Engineer: A methionine on a target loop lies against both CDR2 and CDR3 of our nanobody. The target is TsaE, a tRNA threonylcarbamoyladenosine biosynthesis protein from Cyanobacteriota.

Target sequence: MTIDQMTIDQMTKIFLADKESTLNLGILLGETLTAGSVILLEGDLGAGKTTLVQGLGKGLSITEPIVSPTFTLINEYTEGRIPLYHLDLYRLEPQEVLSLNLEIYWEGIEIIPGIVAIEWSERMPYKPSTYINVLLTYGDEGSRQAEITPFNCTISDLIATK

Starting nanobody, numbered sequentially: QVQLVESGGGMVQPGGSLRLSCAASGFTFSDYNMSWVRRAPGKGPEWVSVIFAIPFFTSYADSVEGRFTISRDNAKNTLYLQMNSLKPEDTALYYCARDRGNSLSLEFDYWGQGTQVTVSS

This is the structural model for those sequences.
């Protein structure tokens, strides 16, 4: 196999020097992910989950403020390239998550498909058949690391072709 | 027209260090994600590390994380790989590769001739 036959979907850890890096990762994802993509966000309070979603919105050309929906549970933004469905499950037990019927956001039957971003996805008792898991962890001196794990897909499958 | 020229390889003992350089020309270097890819004798290519055009993004293969550091100097059109704590399994021909697009899915369109790194007692 030669290098020109290489397509590498092996990048699983991204080092984020600061908050701007987390925002820029979100922008890249918002610019490139296709409708129907589900992003499950994990990480401790302050790890950068909401900053990443703010980047998603910016990459989608959403101009309204994106704030964590900790109390509203779900914020929907339809302004941009494709819809952004931003969820925060921090305050819910897994049993309560079941009652939300979250699958409507990725099934593409009842609502227009977009990017689904779920903060505190550890609270989910079930997951979609296809998703990207993003674990944000603290690093040295204010840095972060994003560990990106596709499930039942490749990142190439989820990125719009040029 | 696009050229990538690697240098800085050599022979070192286990635990040693080397710094690889890649001189880029024929394109706007600062616009492209850049990678190091290596090929050990008798094996296929293995991606080593990437640095994005946005200068705060880097990623590493598990086999080199914590030991290797990728960097770039856009003013000099040069990509670097600092290799510390070298092991015999790091023995390979190291290539500088340009990513075709600005995405998380790495697809290389140009690479150099490579520079040989040999780690042995």
């Amino acid at each position: 196999m030669t290098i020109d036959q290489m397509t590498i979907d092996q990048m699983t850890k991204i080092f984020l020097a600061d908050k701007e890096s987390t925002l820029n990762l979100g922008i890249l994802l918002g610019e490139t992910l296709t409708a129907g993509s589900v992003i499950l966000l994990e990480g401790d309070l302050g790890a950068g989950k909401t900053t990443l979603v703010q980047g998603l919105g910016k990459g989608l050309s959403i101009t309204e403020p994106i704030v964590s929906p900790t109390f509203t549970l779900i914020n929907e933004y339809t302004e941009g390239r494709i819809p952004l469905y931003h969820l925060d499950l921090y305050r819910l037990e897994p049993q309560e998550v079941l009652s939300l019927n979250l699958e409507i956001y990725w099934e593409g039957i009842e609502i227009i498909p977009g990017i689904v971003a779920i903060e505190w996805s550890e609270r989910m008792p079930y997951k979609p058949s296809t998703y990207i898991n993003v674990l944000l962890t603290y690093g040295d001196e204010g840095s972060r690391q994003a560990e990106i794990t596709p499930f039942n897909c490749t990142i190439s499958d989820l990125i719009a072709t040029k | 027209q696009v050229q990538l020229v690697e240098s800085g390889g050599g022979m070192v003992q286990p635990g040693g260090s080397l710094r690889l350089s890649c001189a880029a020309s024929g394109f706007t270097f600062s616009d492209y994600n850049m990678s190091w890819v290596r090929r050990a004798p008798g094996k296929g290519p293995e991606w080593v590390s990437v640095i994005f055009a946005i200068p705060f993004f880097t990623s590493y293969a598990d086999s080199v994380e914590g030991r290797f550091t990728i960097s770039r100097d856009n003013a000099k059109n040069t990509l670097y790989l600092q290799m510390n704590s070298l092991k015999p399994e790091d023995t390979a021909l190291y290539y500088c590769a340009r990513d075709r697009g600005n995405s998380l899915s790495l697809e290389f369109d140009y690479w150099g001739q490579g520079t040989q790194v040999t780690v042995s007692s």

That methionine is M11. What happens with the binder swap F52→I, in CDR2?

Analyst: Every structure and change in binding here is computed rather than measured. F52 rests on target M11. With isoleucine, predicted affinity is far lower. No reliable pose emerges, so a need for the ring is only an inference. The start remains the parent, our running best.

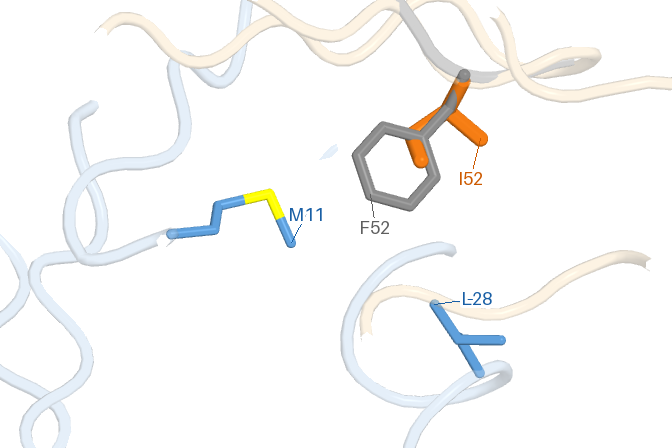
F52→I laid onto the parent's pose, with the old side chain gray, the new one orange and target M11 and L28 blue. Each close-up shows one of several predicted models, with close polar atoms joined by dashes; the description keeps to bonds found in a majority of the models.

Engineer: And V50→T, nearby?

Analyst: V50 only grazes target M11. Predicted affinity is about level, so the parent stays. T50 and binder L106 now meet M11, while L104 leaves target L29, perhaps an even trade.

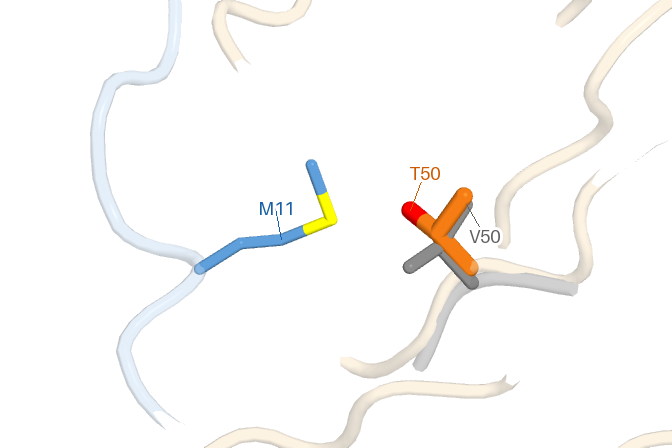
V50→T beside target M11.

Engineer: What about F57→A?

Analyst: This CDR2 ring covers target strand residues I14 and L16 and helix residues S21, N24 and L25. Predicted affinity is far higher, making this the parent. Alanine hardly touches the target, but binder F56 gains a backbone hydrogen bond with target A17, and S103 reaches target T32 and I159. The ring may have kept neighboring residues from settling.

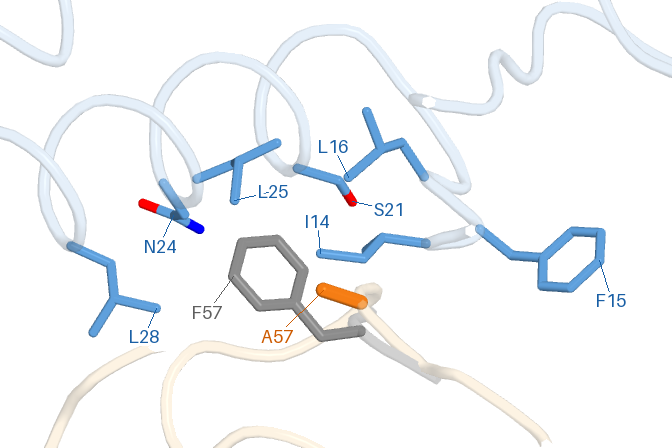
F57→A among target I14, L16, S21, N24 and L25.

Engineer: Then A57→I?

Analyst: A57 skims target I14, F15, L16 and S21. The swap lowers predicted affinity, and alanine stays. Isoleucine recovers much of the ring's packing, but S103 loses target T32 and L106 loses target M11. In this parent, bulk here seems to cost contacts elsewhere.

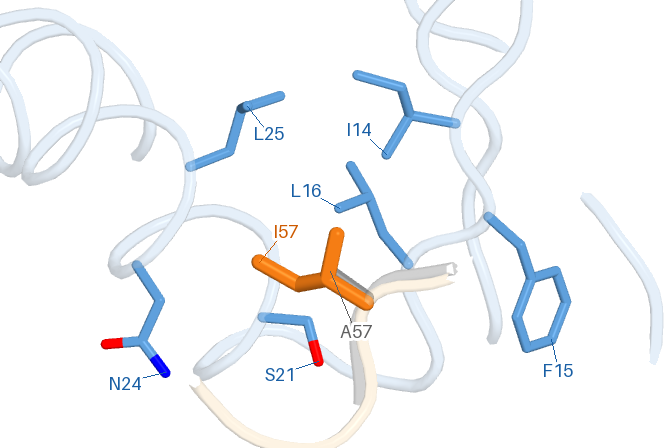
A57→I with target L16, S21, N24 and L25.

Engineer: Next door, F56→G?

Analyst: F56 leans on target A17, and its backbone hydrogen-bonds to A17 and S21. Predicted affinity is higher, and glycine carries forward. The A17 bond survives, F52 gains target I14 and I54 gains target L25, though F52 leaves target L28 and L104 leaves M11. Glycine's flexibility may let CDR2 sit better.

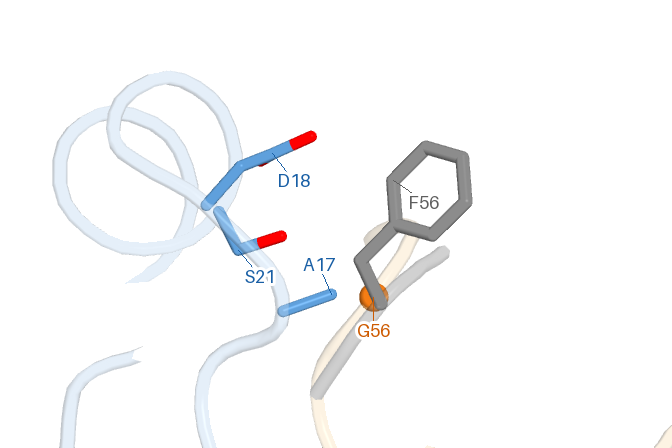
F56→G near target A17, D18 and S21.

Engineer: In CDR3, what does E107→R do?

Analyst: E107 lies against target T7. Predicted affinity hardly moves, and the parent stands. Arginine touches T7 too, suggesting that charge matters little here.

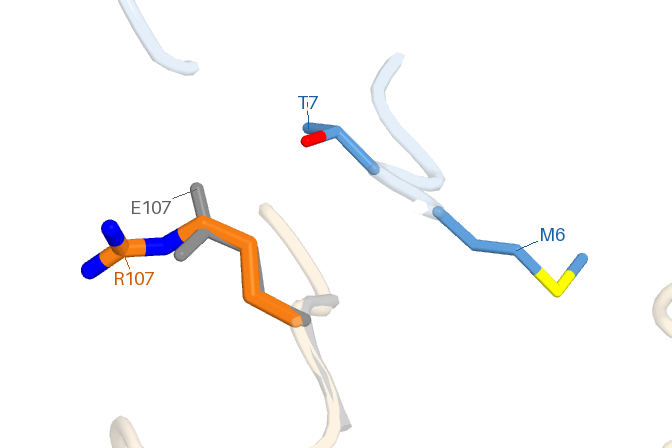
E107→R beside target M6 and T7.

Engineer: How does a round pairing G101→T with S105→L fare?

Analyst: In CDR3, G101 has no consistent target contact, and S105 touches target S156. Together the swaps give higher predicted affinity, so both join the parent. T101 still lacks a steady contact, L105 spans target T7, D9 and S156, and F52 regains target L28. Leucine's reach is a plausible reason, but this round cannot separate the swaps.

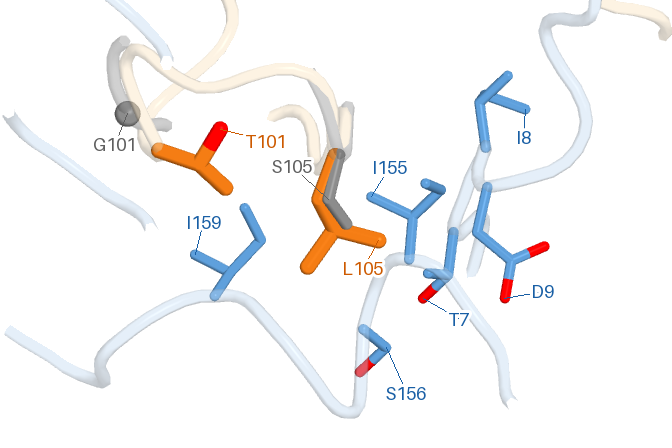
S105→L and G101→T with target T7, D9 and S156.

Engineer: And S103→T?

Analyst: S103 sits against target T32 and I159. Predicted affinity is about the same, so serine stays. Threonine keeps both contacts, though F52 loses target L28. The extra methyl apparently adds little.

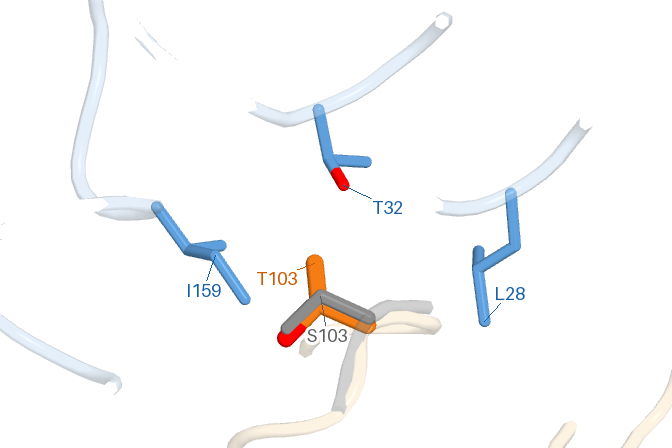
S103→T near target L28, T32 and I159.

Engineer: What about L105→G?

Analyst: L105 bridges target T7, D9 and S156. With glycine, predicted affinity is far lower. G105 merely brushes target I155, while CDR2 loses packing on target L28 and a hydrogen bond to N24. The leucine, which stays, probably steadies the wider interface.

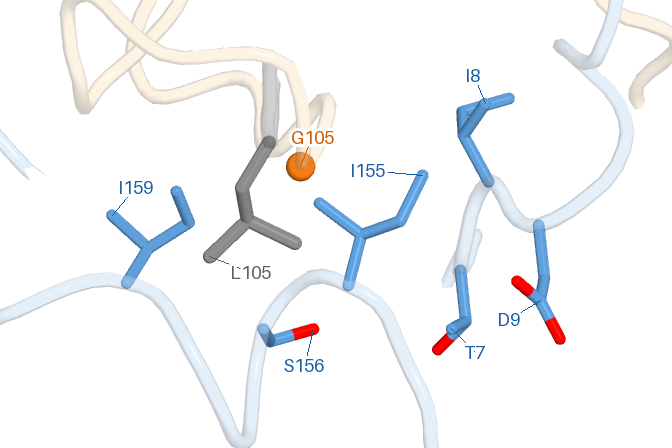
L105→G with target T7, D9, I155 and S156.

Engineer: Back in CDR2, P55→F with S59→M?

Analyst: P55's backbone hydrogen-bonds to target S21 and N24; S59 touches target M11 and bonds to the K13 backbone. The pair has far lower predicted affinity and is dropped. There is no dependable pose to explain why. Losing proline's rigidity or crowding the strand could each contribute.

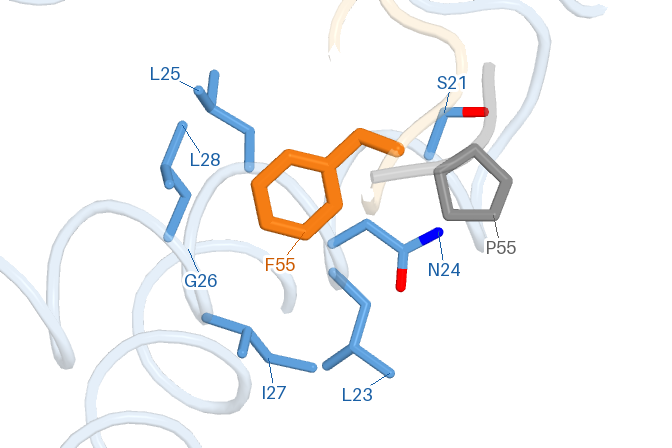
P55→F laid onto the parent's pose, near target S21, N24 and L28.

Engineer: How does L106→F do?

Analyst: L106, in CDR3, nestles against target I8 and M11 and shares a backbone hydrogen bond with I8. Predicted affinity comes out lower, so leucine remains. Phenylalanine keeps only the I8 packing, while L104 loses target I14 and E107 loses target T7. The ring may push the backbone out of line.

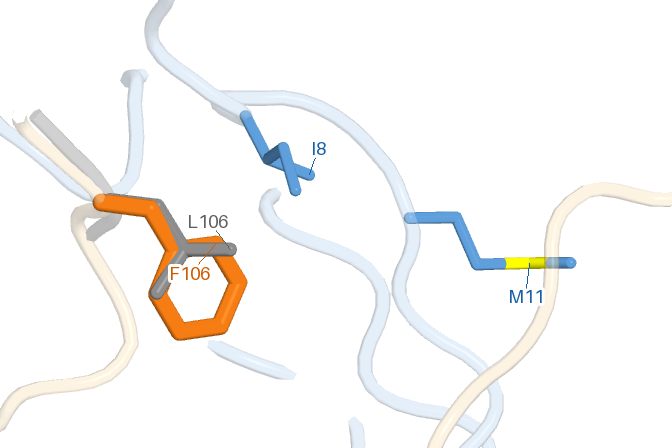
L106→F beside target I8 and M11.

Engineer: And G56→F, in the current parent?

Analyst: G56 bonds through its backbone to target A17 and S21. Predicted affinity is lower, and glycine is kept. Both bonds persist and the ring adds packing on A17, so the contacts don't explain the loss.

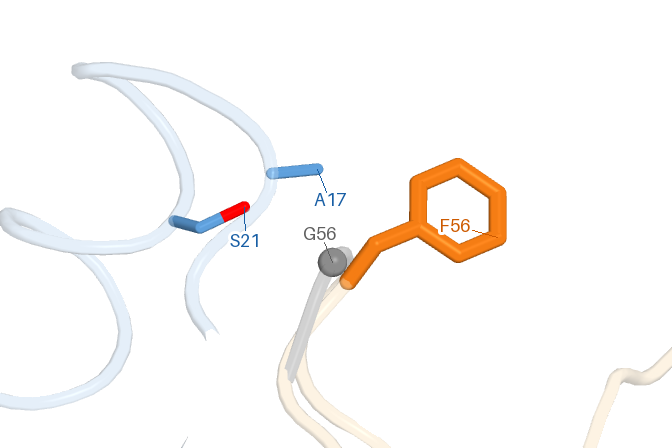
G56→F with target A17 and S21.

Engineer: What does F108→M do?

Analyst: This CDR3 ring sits among target I3, M6 and I8. Methionine gives lower predicted affinity and is set aside. It makes a backbone hydrogen bond with M6 in place of that packing, and L104 loses target I14 and L28. This hydrophobic patch seems to prefer a broad ring.

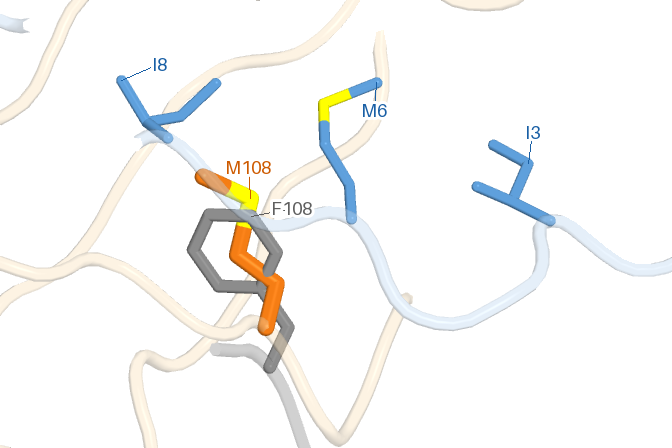
F108→M among target I3, M6 and I8.

Engineer: Suppose G56→A comes with L104→Q?

Analyst: G56 bonds to target A17 and S21, and L104 contacts target I14, L28 and L29. Predicted affinity is far lower, leaving the parent in place. No trustworthy pose results. A polar amide may suit that greasy surface poorly, but alanine could also be responsible.

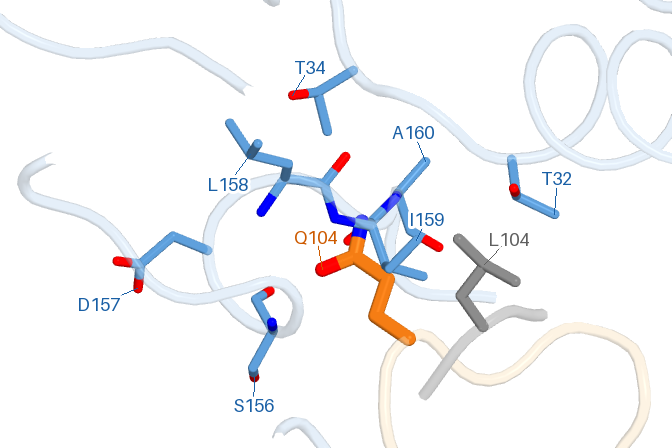
L104→Q laid onto the parent's pose, with target T32, S156 and I159.

Engineer: And I54→Y with N102→F?

Analyst: I54 lies along the target helix at N24, L25 and L28; N102 just reaches target L28 and T32. Predicted affinity is lower, so neither is kept. Y54 meets target E20 and N24, F102 stays peripheral, P55 loses its N24 bond and L104 leaves target I14. Lost packing on the helix leucines may matter, though neither swap is isolated.

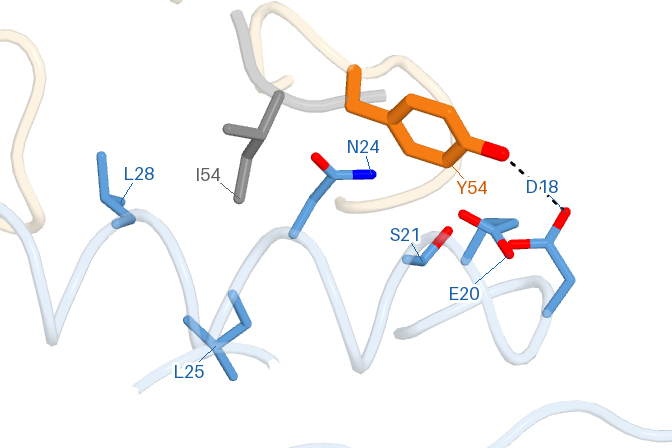
I54→Y near target E20, N24, L25 and L28.

Engineer: What about G56→I with L106→W?

Analyst: G56 bonds to target A17 and S21, while L106 holds target I8 and M11. This round yields far lower predicted affinity, and the parent stands. I56 keeps its bonds; W106 keeps the packing but loses the I8 bond. L105 gains target I159, but I54 and P55 lose helix contacts. Bulk at either position could be distorting the fit.

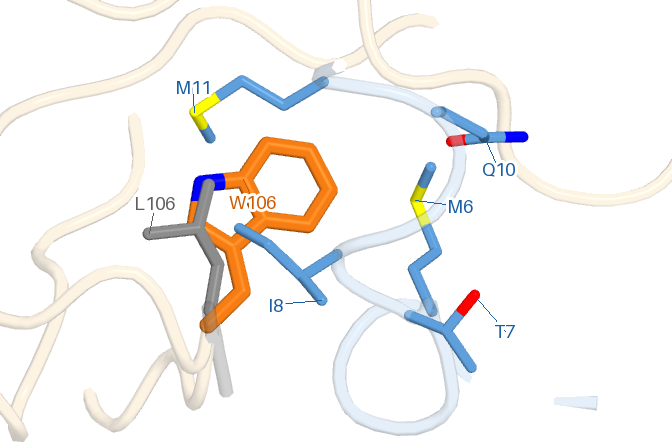
L106→W beside target I8 and M11.

Engineer: And S59→Q?

Analyst: S59 meets target M11 and the K13 backbone. Predicted affinity is far lower, so serine remains. Glutamine moves to target T12. Although W47 gains target M6, F52 loses M11, L105 loses D9 and L106 loses its I8 bond. The longer side chain may displace that target loop.

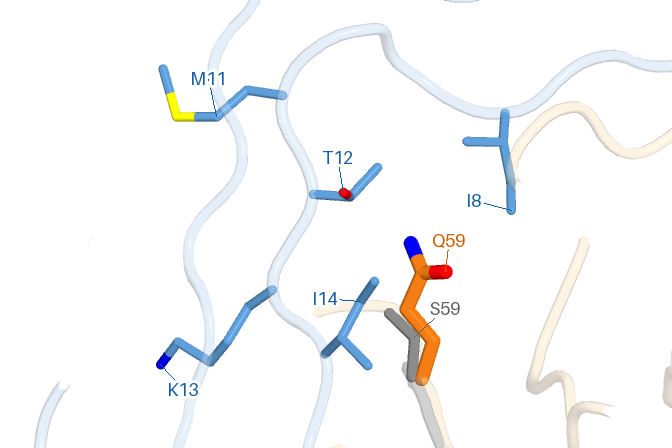
S59→Q with target M11, T12 and K13.

Engineer: How about A57→L with S59→G?

Analyst: A57 lightly touches target I14, F15 and L16, and S59 holds target M11 and K13. Predicted affinity is essentially unchanged, and the parent stays. L57 packs between the target's strand and helix, G59 makes little contact, and I54 trades target L25 and L28 for I27. Glycine may make room for bulk at 57, or leucine may simply fit.

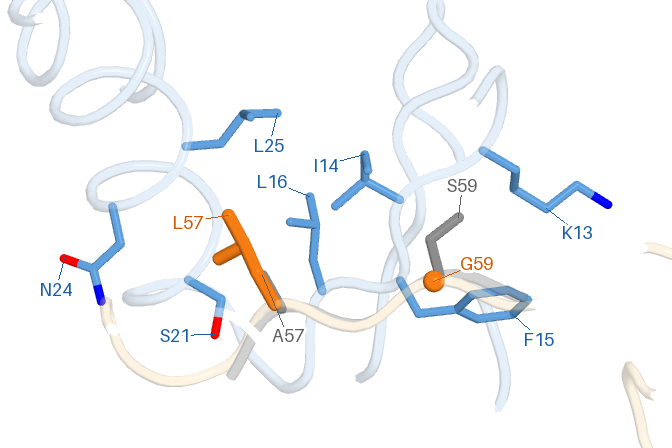
A57→L and S59→G with target K13, I14, L16, N24 and L25.

Engineer: Which design ranks best overall?

Analyst: The one carrying F56→G, F57→A, G101→T and S105→L. Its predicted affinity is far higher than the start's, and its interface is modelled with confidence.

Its sequence: QVQLVESGGGMVQPGGSLRLSCAASGFTFSDYNMSWVRRAPGKGPEWVSVIFAIPGATSYADSVEGRFTISRDNAKNTLYLQMNSLKPEDTALYYCARDRTNSLLLEFDYWGQGTQVTVSS

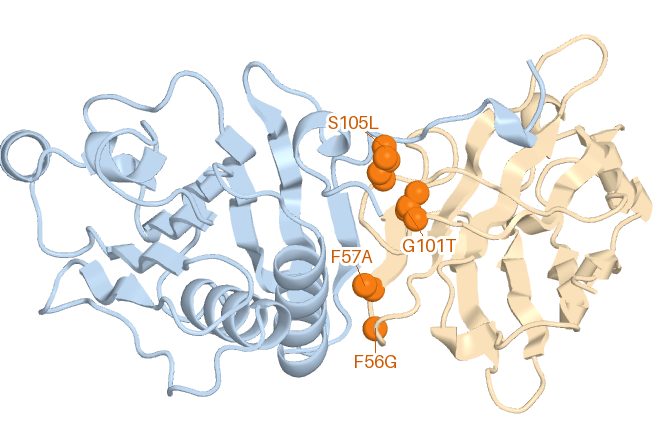
The whole complex, with the target pale blue, the binder pale orange and side chains differing from the start as orange spheres.

Engineer: So what does this target want from a binder?

Analyst: The predictions favor hydrophobic cover for target I3, M6, I8 and M11, supplied by aromatic F52 and F108, aliphatic L106 and framework residues including V37, W47 and W111. Binder I54 and L104 cover the target's helix leucines, while L105 bridges its N-terminal loop and S156. Hydrogen bonds from G56, T58, S59 and L106 fasten the target backbone, and E65 forms a salt bridge with target K13.

They also favor small CDR2 side chains: glycine at 56, alanine at 57 and serine at 59, although leucine at 57 is tolerated alongside glycine at 59. Positions 50, 103 and 107 accept the swaps tried. The predictions argue against bulk at 56, long side chains at 59, rings at 106 and glycine at 105. More local contact does not by itself mean higher predicted affinity.